# Editing a nanobody against YcfA

The target was YcfA, a putative RNA binding protein of the HicA-like mRNA interferase family, from Methanomicrobiaceae.

Target sequence: MPGRKPVSGETVIKILSKEYGFTVSGRSGSHVRLSKETPAGKVGTVVPLHRELKTGTLRGVLKLAKIDPDDFAQYL

Starting nanobody: QVQLVESGGGLVRTGGSLRLSCAASGSSSRDYVFKWYRQAPGLQREWIATIFDSDFIIYASSVEGRFTGSRENEETVYLYLNNLEPEDTAVYYCEVIVLPDFEGYWGQGTQVTVSS

Backbone model:
Amino acid sequence: MPGRKPVSGETVIKILSKEYGFTVSGRSGSHVRLSKETPAGKVGTVVPLHRELKTGTLRGVLKLAKIDPDDFAQYL
Amino acid sequence: QVQLVESGGGLVRTGGSLRLSCAASGSSSRDYVFKWYRQAPGLQREWIATIFDSDFIIYASSVEGRFTGSRENEETVYLYLNNLEPEDTAVYYCEVIVLPDFEGYWGQGTQVTVSS
């Protein structure tokens, strides 16, 4: 795989807020909770506040947020 | 690692109620996210609810208003099934996701059968 830039939890939160309309709804220890209202119902996820998220962690965040990883990657 | 035990399934008549429980053990982590799913015969597994915290629970539209999740503590959650219909007949599964790595663990499932 080509060189990868580390993706921080803070960067993921900014993208989710700016590009996908999520709102921070709270914090639990080292994790930030985000949610948004949609016509199909409320959607939520949780983002660990780490300087570098593992690929599996990012995938888990996006799965809960119901976001296609390929779509999300365009903003990285 | 983490073991999950679901319980509370059974046979109930239409309009009845059940409480399902899911208890995680084997880790003292407080960073669990619980999810409930169900799978009816011949159908794909359907997500029902995600329990992030006692005050942050998200439901599938198909069950919202009838099913209520709750979190008793860091390791135990419930799913209250109300106004049950035959279409709710399924094996109900619990999944725990352990943060921050999002490692998932599944229970064996508990059968809910709703009769006319």

Every structure and binding outcome here came from computation, not experiment. Residues are numbered sequentially along each chain, without an antibody numbering scheme.

The starting nanobody laid CDR2 across the target's strands: Phe52 rested on target Gly44 to Val46, while Asp53 and Asp55 formed salt bridges with target Arg33. CDR3 reached the neighboring helix, where Phe102 covered target Thr57, Gly60, Val61 and Leu64. Each round edited the best nanobody so far, called the parent.

## Round 1: F52W, F56L

In CDR2, Phe52 touched the target's Gly44–Val46 strand and Leu64, and Phe56 touched target Arg33 and Ser35. The predicted effect of F52W with F56L on binding was strongly unfavorable. No reliable pose emerged, so neither the larger ring nor the lost one could be singled out.

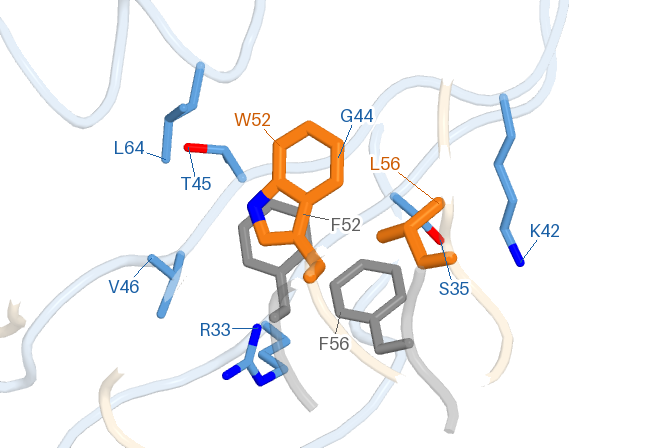
F52W and F56L near target Arg33 and Val46, with old side chains gray, new ones orange and target residues blue. Only one of the repeated predictions is pictured each time, with dashes for its possible hydrogen bonds; the discussion ignores those that don't recur across predictions.

## Round 2: L99M, F102L

In CDR3, Leu99 contacted target His31 and Val46, while Phe102 spanned target Val46, Pro48 and the helix. The L99M/F102L variant was predicted to be a much weaker binder than the parent. Its placement was uncertain, leaving the cause unclear.

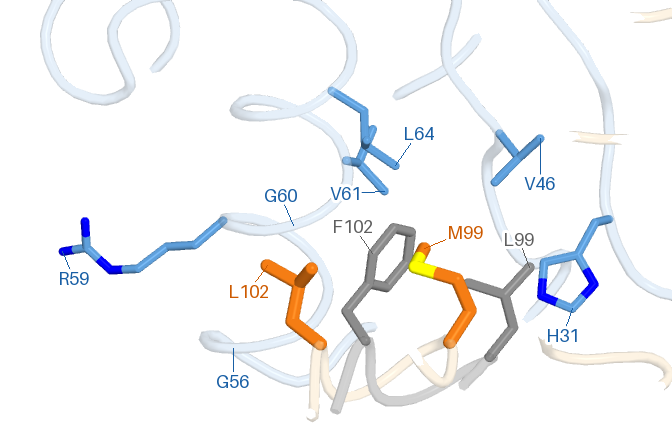
F102L and L99M near target His31, Val46 and Val61.

## Round 3: F52L, P100I

Phe52 lay on the target strand. Pro100, in CDR3, met target Pro48 and His50 and hydrogen-bonded through its backbone to target Thr57. The models suggested that F52L/P100I may well bind far less tightly than the parent. It found no convincing pose, perhaps because it gave up both a flat ring and a loop-stiffening proline.

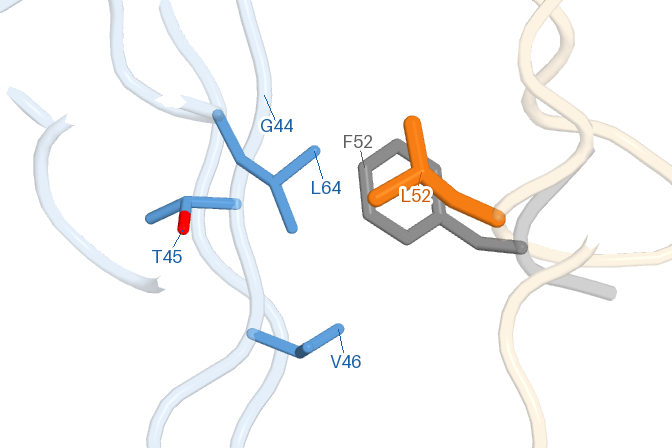
F52L near target Gly44, Thr45, Val46 and Leu64.

## Round 4: K35G, I58V, I97Y, D101Y

Lys35 in CDR1 touched target Leu64, and Ile58 in CDR2 touched target Lys42 to Gly44. In CDR3, Ile97 grazed target Leu64 and Asp101 formed a salt bridge with target Lys54. Given these edits, the variant was expected to surpass the parent in binding, and it became the new parent.

Gly35 made no lasting contact, and Val58 kept only target Lys42. Tyr97 lay against target Lys63 and Leu64, hydrogen-bonding to the lysine, while Tyr101 leaned on target Lys54. Framework Trp47 and Ser61 reached target Lys66 and Ala40, respectively. Aromatic rings suit lysine's long hydrocarbon stem, which may have helped, but no edit was isolated.

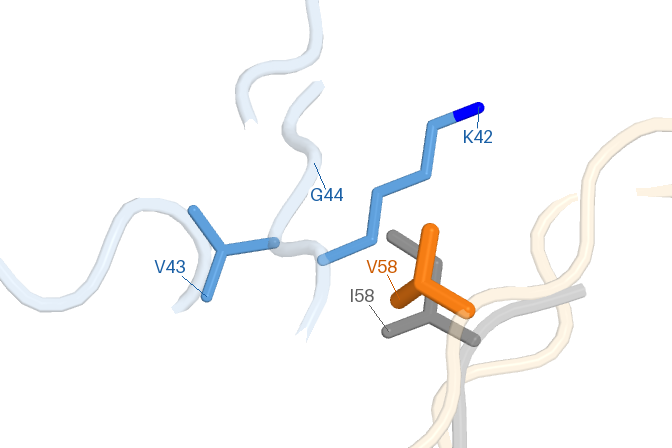
I58V near target Lys42, Val43 and Gly44.

## Round 5: D55N, L99V

Asp55 paired with target Arg33, and Leu99 touched target His31 and Val46. For D55N/L99V, predicted binding was much lower. Neutral Asn55 held no steady contact, shorter Val99 reached only target His31, and Phe52 lost target Val46. Either the missing charge or the thinner packing could have been responsible.

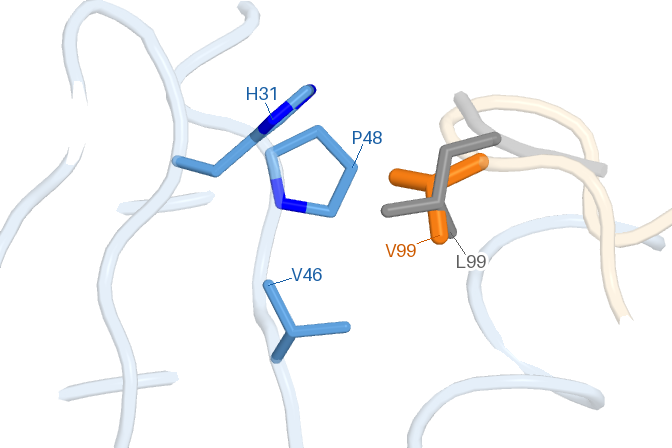
L99V near target His31, Val46 and Pro48.

## Round 6: F52S, D55K, Y59Q, E95Q

In CDR2, Phe52 covered the target strand, Asp55 paired with target Arg33, and Tyr59 brushed target Ala40 to Lys42. Glu95 in CDR3 formed a salt bridge with target Lys63. This form was predicted to perform far worse than the parent and had no dependable pose. Removing acids and adding a lysine plausibly suited this basic surface poorly, though the ring losses could also have mattered.

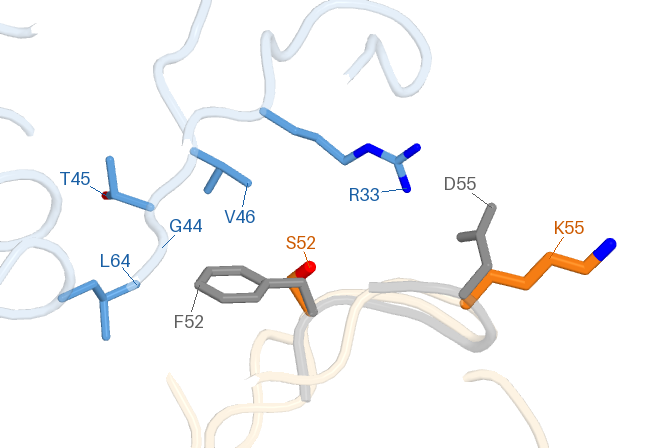
F52S and D55K, laid onto the earlier design's pose, near target Arg33 and Val46.

## Round 7: F52L, P100T

Phe52 still sat on the target strand, and Pro100 against target Pro48, His50 and Thr57. The computed verdict on F52L/P100T was strongly unfavorable, with no trustworthy pose. It shared F52L with round 3, casting suspicion on that edit, but both variants also lacked the proline.

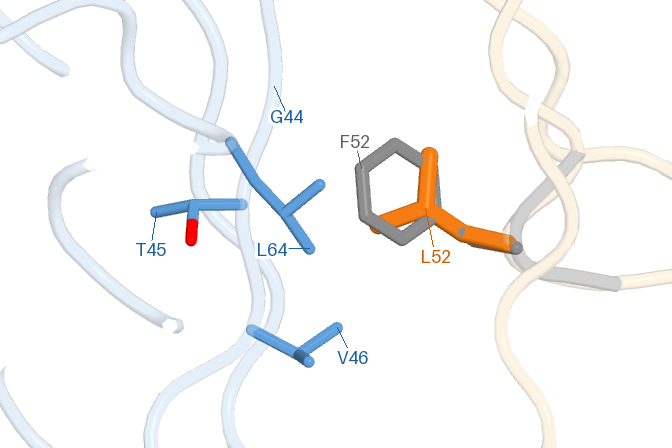
F52L, laid onto the earlier design's pose, near target Gly44, Val46 and Leu64.

## Round 8: V33P, T50Y, Y101Q, F102Y

Val33 in CDR1 and Thr50 in CDR2 both skimmed target Leu64, Val33 also grazing target Val46. Tyr101 touched target Lys54, and Phe102 covered the helix. The variant was predicted to be a far weaker binder than the parent and could not be placed reliably. A hydroxyl on the nonpolar helix face or a backbone distorted by proline were among the possible causes.

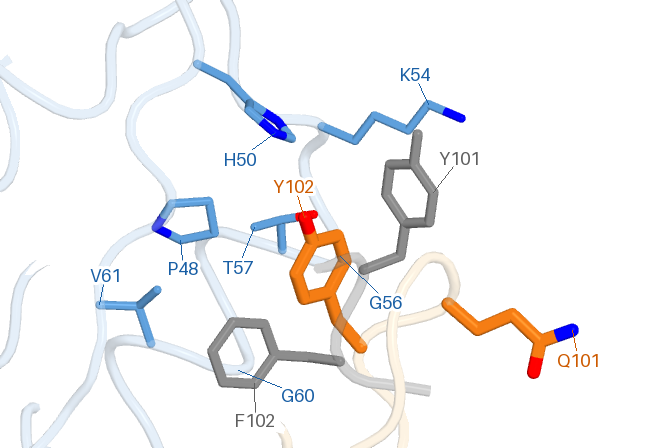
F102Y and Y101Q, laid onto the earlier design's pose, near target Lys54, Thr57 and Val61.

## Round 9: F56L, Y59L, Y101W, F102W

Phe56 touched target Arg33 and Ser35, and Tyr59 lightly met the target's Ala40–Lys42 stretch. Tyr101 and Phe102 lay on target Lys54 and the helix, respectively. Together, the edits were predicted to loosen binding greatly. No clear pose formed; adjacent tryptophans may have crowded CDR3, or CDR2 may have missed its rings.

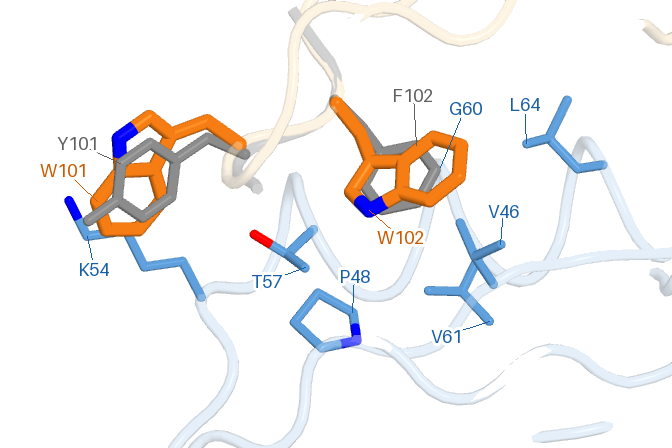
F102W and Y101W, laid onto the earlier design's pose, near target Pro48, Lys54 and Val61.

## Round 10: V58T

Val58 rested against target Lys42. Given V58T, the variant was expected to outdo the parent in binding, and it was carried forward.

Thr58 kept that contact. Binder Tyr59 gained a backbone-to-backbone hydrogen bond with target Lys42, and Ser61 bonded to the backbone of target Pro39, although Phe52 lost target Leu64. Threonine resembles valine with a hydroxyl replacing one methyl, which probably suited this polar strand edge.

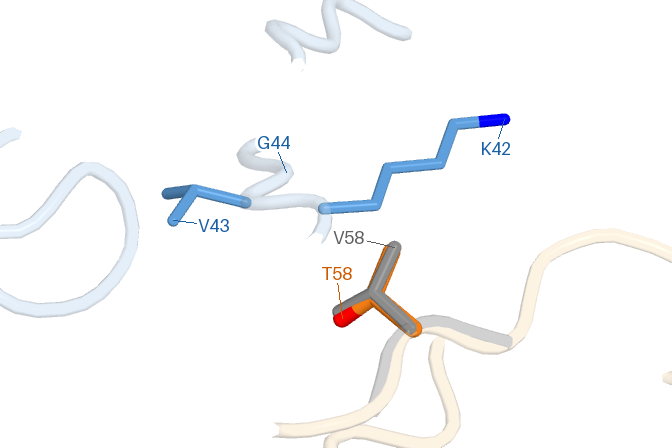
V58T near target Lys42, Val43 and Gly44.

## Round 11: F56W, F102L

Phe56 contacted target Arg33 and Ser35, and Phe102 spread over target Val46, Pro48 and the helix. For F56W/F102L, predicted binding was higher, making this the parent.

Trp56 bridged target Arg33 and Val46, as a broad ring that suits both arginine and nonpolar neighbors can. Leu102 covered a smaller patch: target Val46, Gly60 and Val61. Tyr101 gained target His50 and a backbone hydrogen bond to target Thr57, and Ser61 bonded to the backbone of target Gly41. The hydrogen bonds from Tyr59 and Tyr97 disappeared, as did Leu99's packing on target Val46. F102L had also appeared in round 2, so its partner edit or the parent evidently mattered.

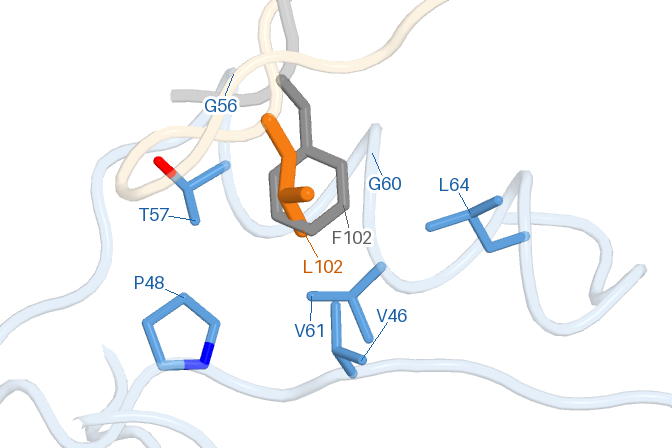
F102L near target Val46, Gly60 and Val61.

## Round 12: L99Y

Leu99 now only grazed target His31 and Val46. The L99Y form was predicted to perform far worse than the parent. Tyr99 packed against target Val46 and Trp56 gained target Gly44, but Tyr101 lost target His50. The larger ring may have displaced CDR3, so added contact was no guarantee of improvement.

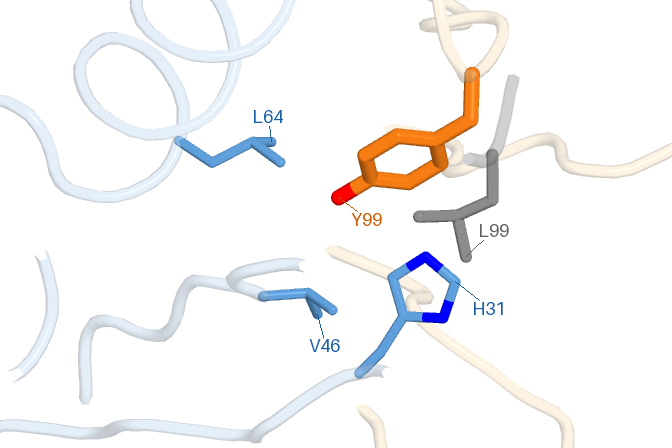
L99Y near target His31, Val46 and Leu64.

## Round 13: F52L, Y101Q

Phe52 covered target Gly44 to Val46, while Tyr101 touched target His50 and Lys54 and bonded to target Thr57. The predicted effect of F52L/Y101Q was strongly unfavorable. Leu52 scarcely reached target Val46, Gln101 kept only the backbone bond, and Trp56 shifted from target Val46 to Ser25. Losing aromatic packing at both sites probably outweighed Pro100's renewed contact with target Pro48.

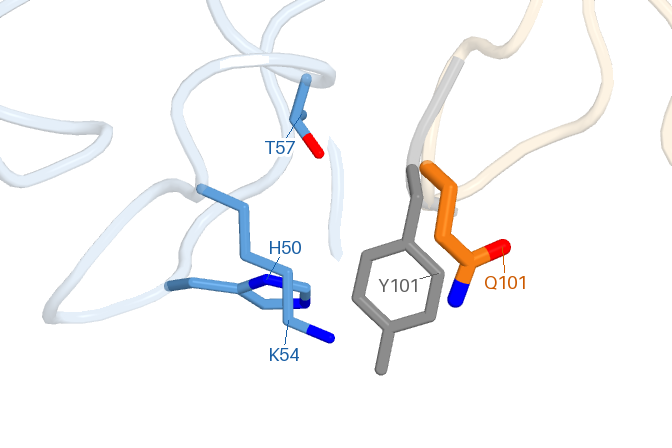
Y101Q near target His50, Lys54 and Thr57.

## Round 14: P100T

Pro100 lay lightly against target Pro48, His50 and Thr57. The P100T variant was predicted to be a weaker binder than the parent. Thr100 only brushed target Thr57. Binder Val33 and Trp56 gained contacts, but Ser61, Tyr97 and Tyr101 lost packing on target Ala40, Leu64 and His50, respectively. Proline's value probably lay in shaping the loop.

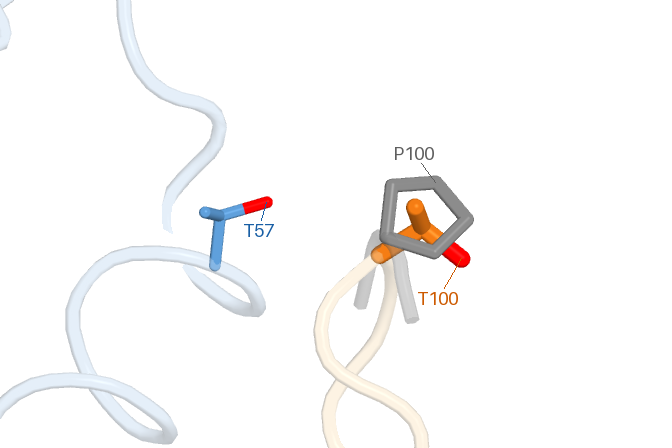
P100T near target Thr57, with the old binder laid onto the new pose.

## Round 15: V33T, Y97E, Y101L, L102H

Val33 grazed target Leu64, and Tyr97 covered target Gly60, Lys63 and Leu64. Tyr101 met target His50, Lys54 and Thr57, and Leu102 met target Val46, Gly60 and Val61. The models suggested far looser binding than the parent's and gave no credible pose. Polar replacements facing the largely nonpolar helix surface were a plausible cause.

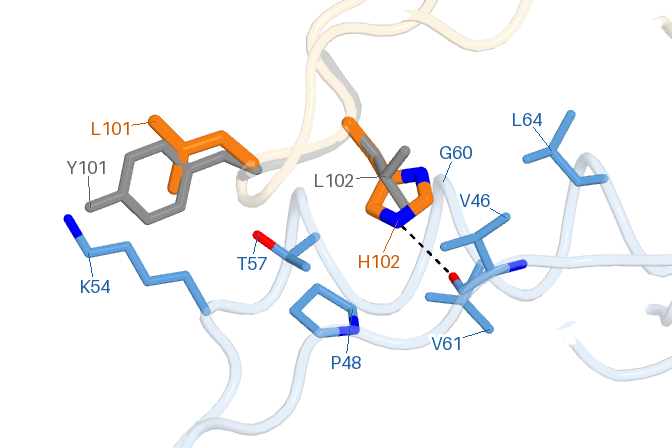
L102H and Y101L near target Val46, Lys54 and Val61.

## Round 16: T58V

Thr58 sat against target Lys42. Given T58V, the variant was expected to fall far short of the parent in binding. Val58 still touched the lysine, but Ser61 lost its hydrogen bond to the backbone of target Gly41. As in round 10, threonine seemed to support neighboring hydrogen bonds, although this small contact change hardly explained so large a drop.

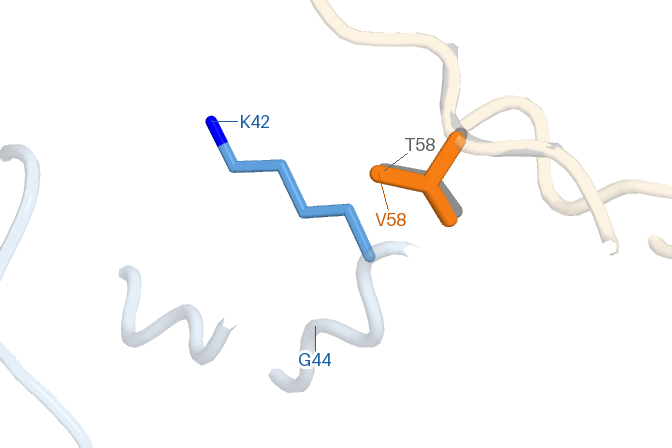
T58V near target Lys42 and Gly44.

## Round 17: L102I

Leu102 nestled against target Val46, Gly60 and Val61. For L102I, predicted binding was much lower. Ile102 made no persistent contact and Tyr101 lost target His50, though Trp56 gained target Gly44. Isoleucine branches closer to the backbone, which probably kept it from reaching the patch.

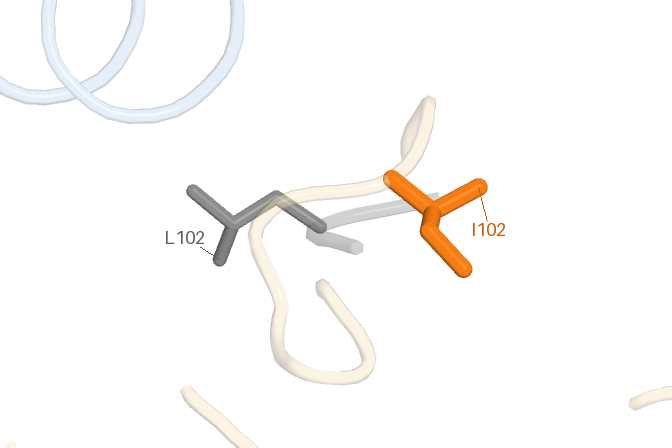
L102I, with the old binder laid onto the new pose and no target residue close enough to draw.

## Round 18: F52V, Y101R

Phe52 spanned target Gly44 to Val46, and Tyr101 contacted target His50, Lys54 and Thr57. This form was predicted to perform far worse than the parent. Val52 touched only target Val46, which Trp56 left for target Ser25 and Gly44. Arg101 kept the backbone bond but lost target His50 and placed positive charge against target Lys54. Repulsion and reduced strand coverage could both have contributed.

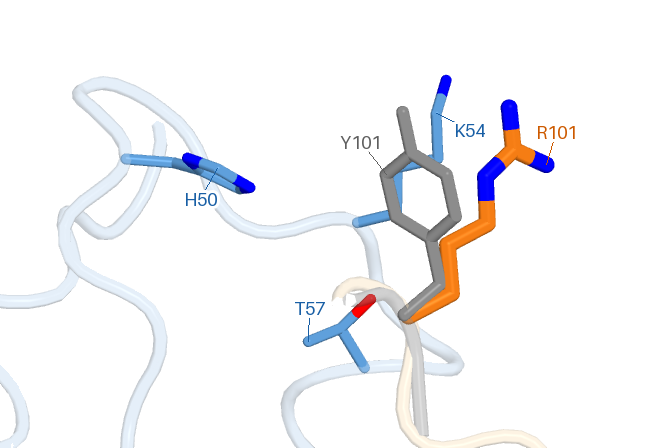
Y101R near target His50, Lys54 and Thr57.

## The final design

The best design was the round 11 variant, carrying K35G, F56W, I58T, I97Y, D101Y and F102L. It was predicted to bind far better than the starting nanobody, with a confidently modelled interface.

Final sequence: QVQLVESGGGLVRTGGSLRLSCAASGSSSRDYVFGWYRQAPGLQREWIATIFDSDWITYASSVEGRFTGSRENEETVYLYLNNLEPEDTAVYYCEVYVLPYLEGYWGQGTQVTVSS

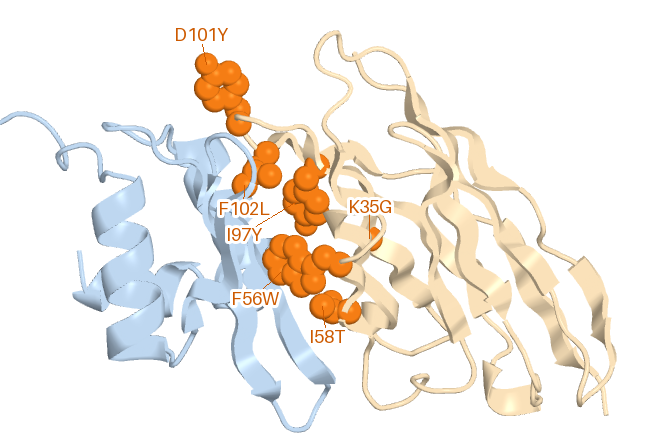
The final complex, with the target pale blue, the binder pale orange and side chains that differ from the start as orange spheres.

## What this target wants

Along the target's strands, the predictions favored Phe52 over target Gly44 to Val46, Trp56 between target Arg33 and Val46, and small, polar Thr58 beside target Lys42. Every variant replacing Phe52 fared much worse, though each carried other edits.

On the helix side, they favored Leu102 on target Val46, Gly60 and Val61, Tyr97 over target Lys63 and Leu64, and Tyr101 against target His50 and Lys54. Leu99 and Pro100 seemed worth keeping despite their light contacts.

Acidic Asp53 and Glu95 paired with target Arg33 and Lys63, respectively. Framework Trp47 met target Lys66, and Ser61 hydrogen-bonded to the backbone of target Pro39 to Gly41, though none of these positions was tested alone.

The predictions argued against valine at binder position 58, tyrosine at 99, threonine at 100 and isoleucine at 102. With less certainty, they also discouraged removing interface acids, placing positive charge near target Arg33 or Lys54, and setting polar side chains on the helix's nonpolar face.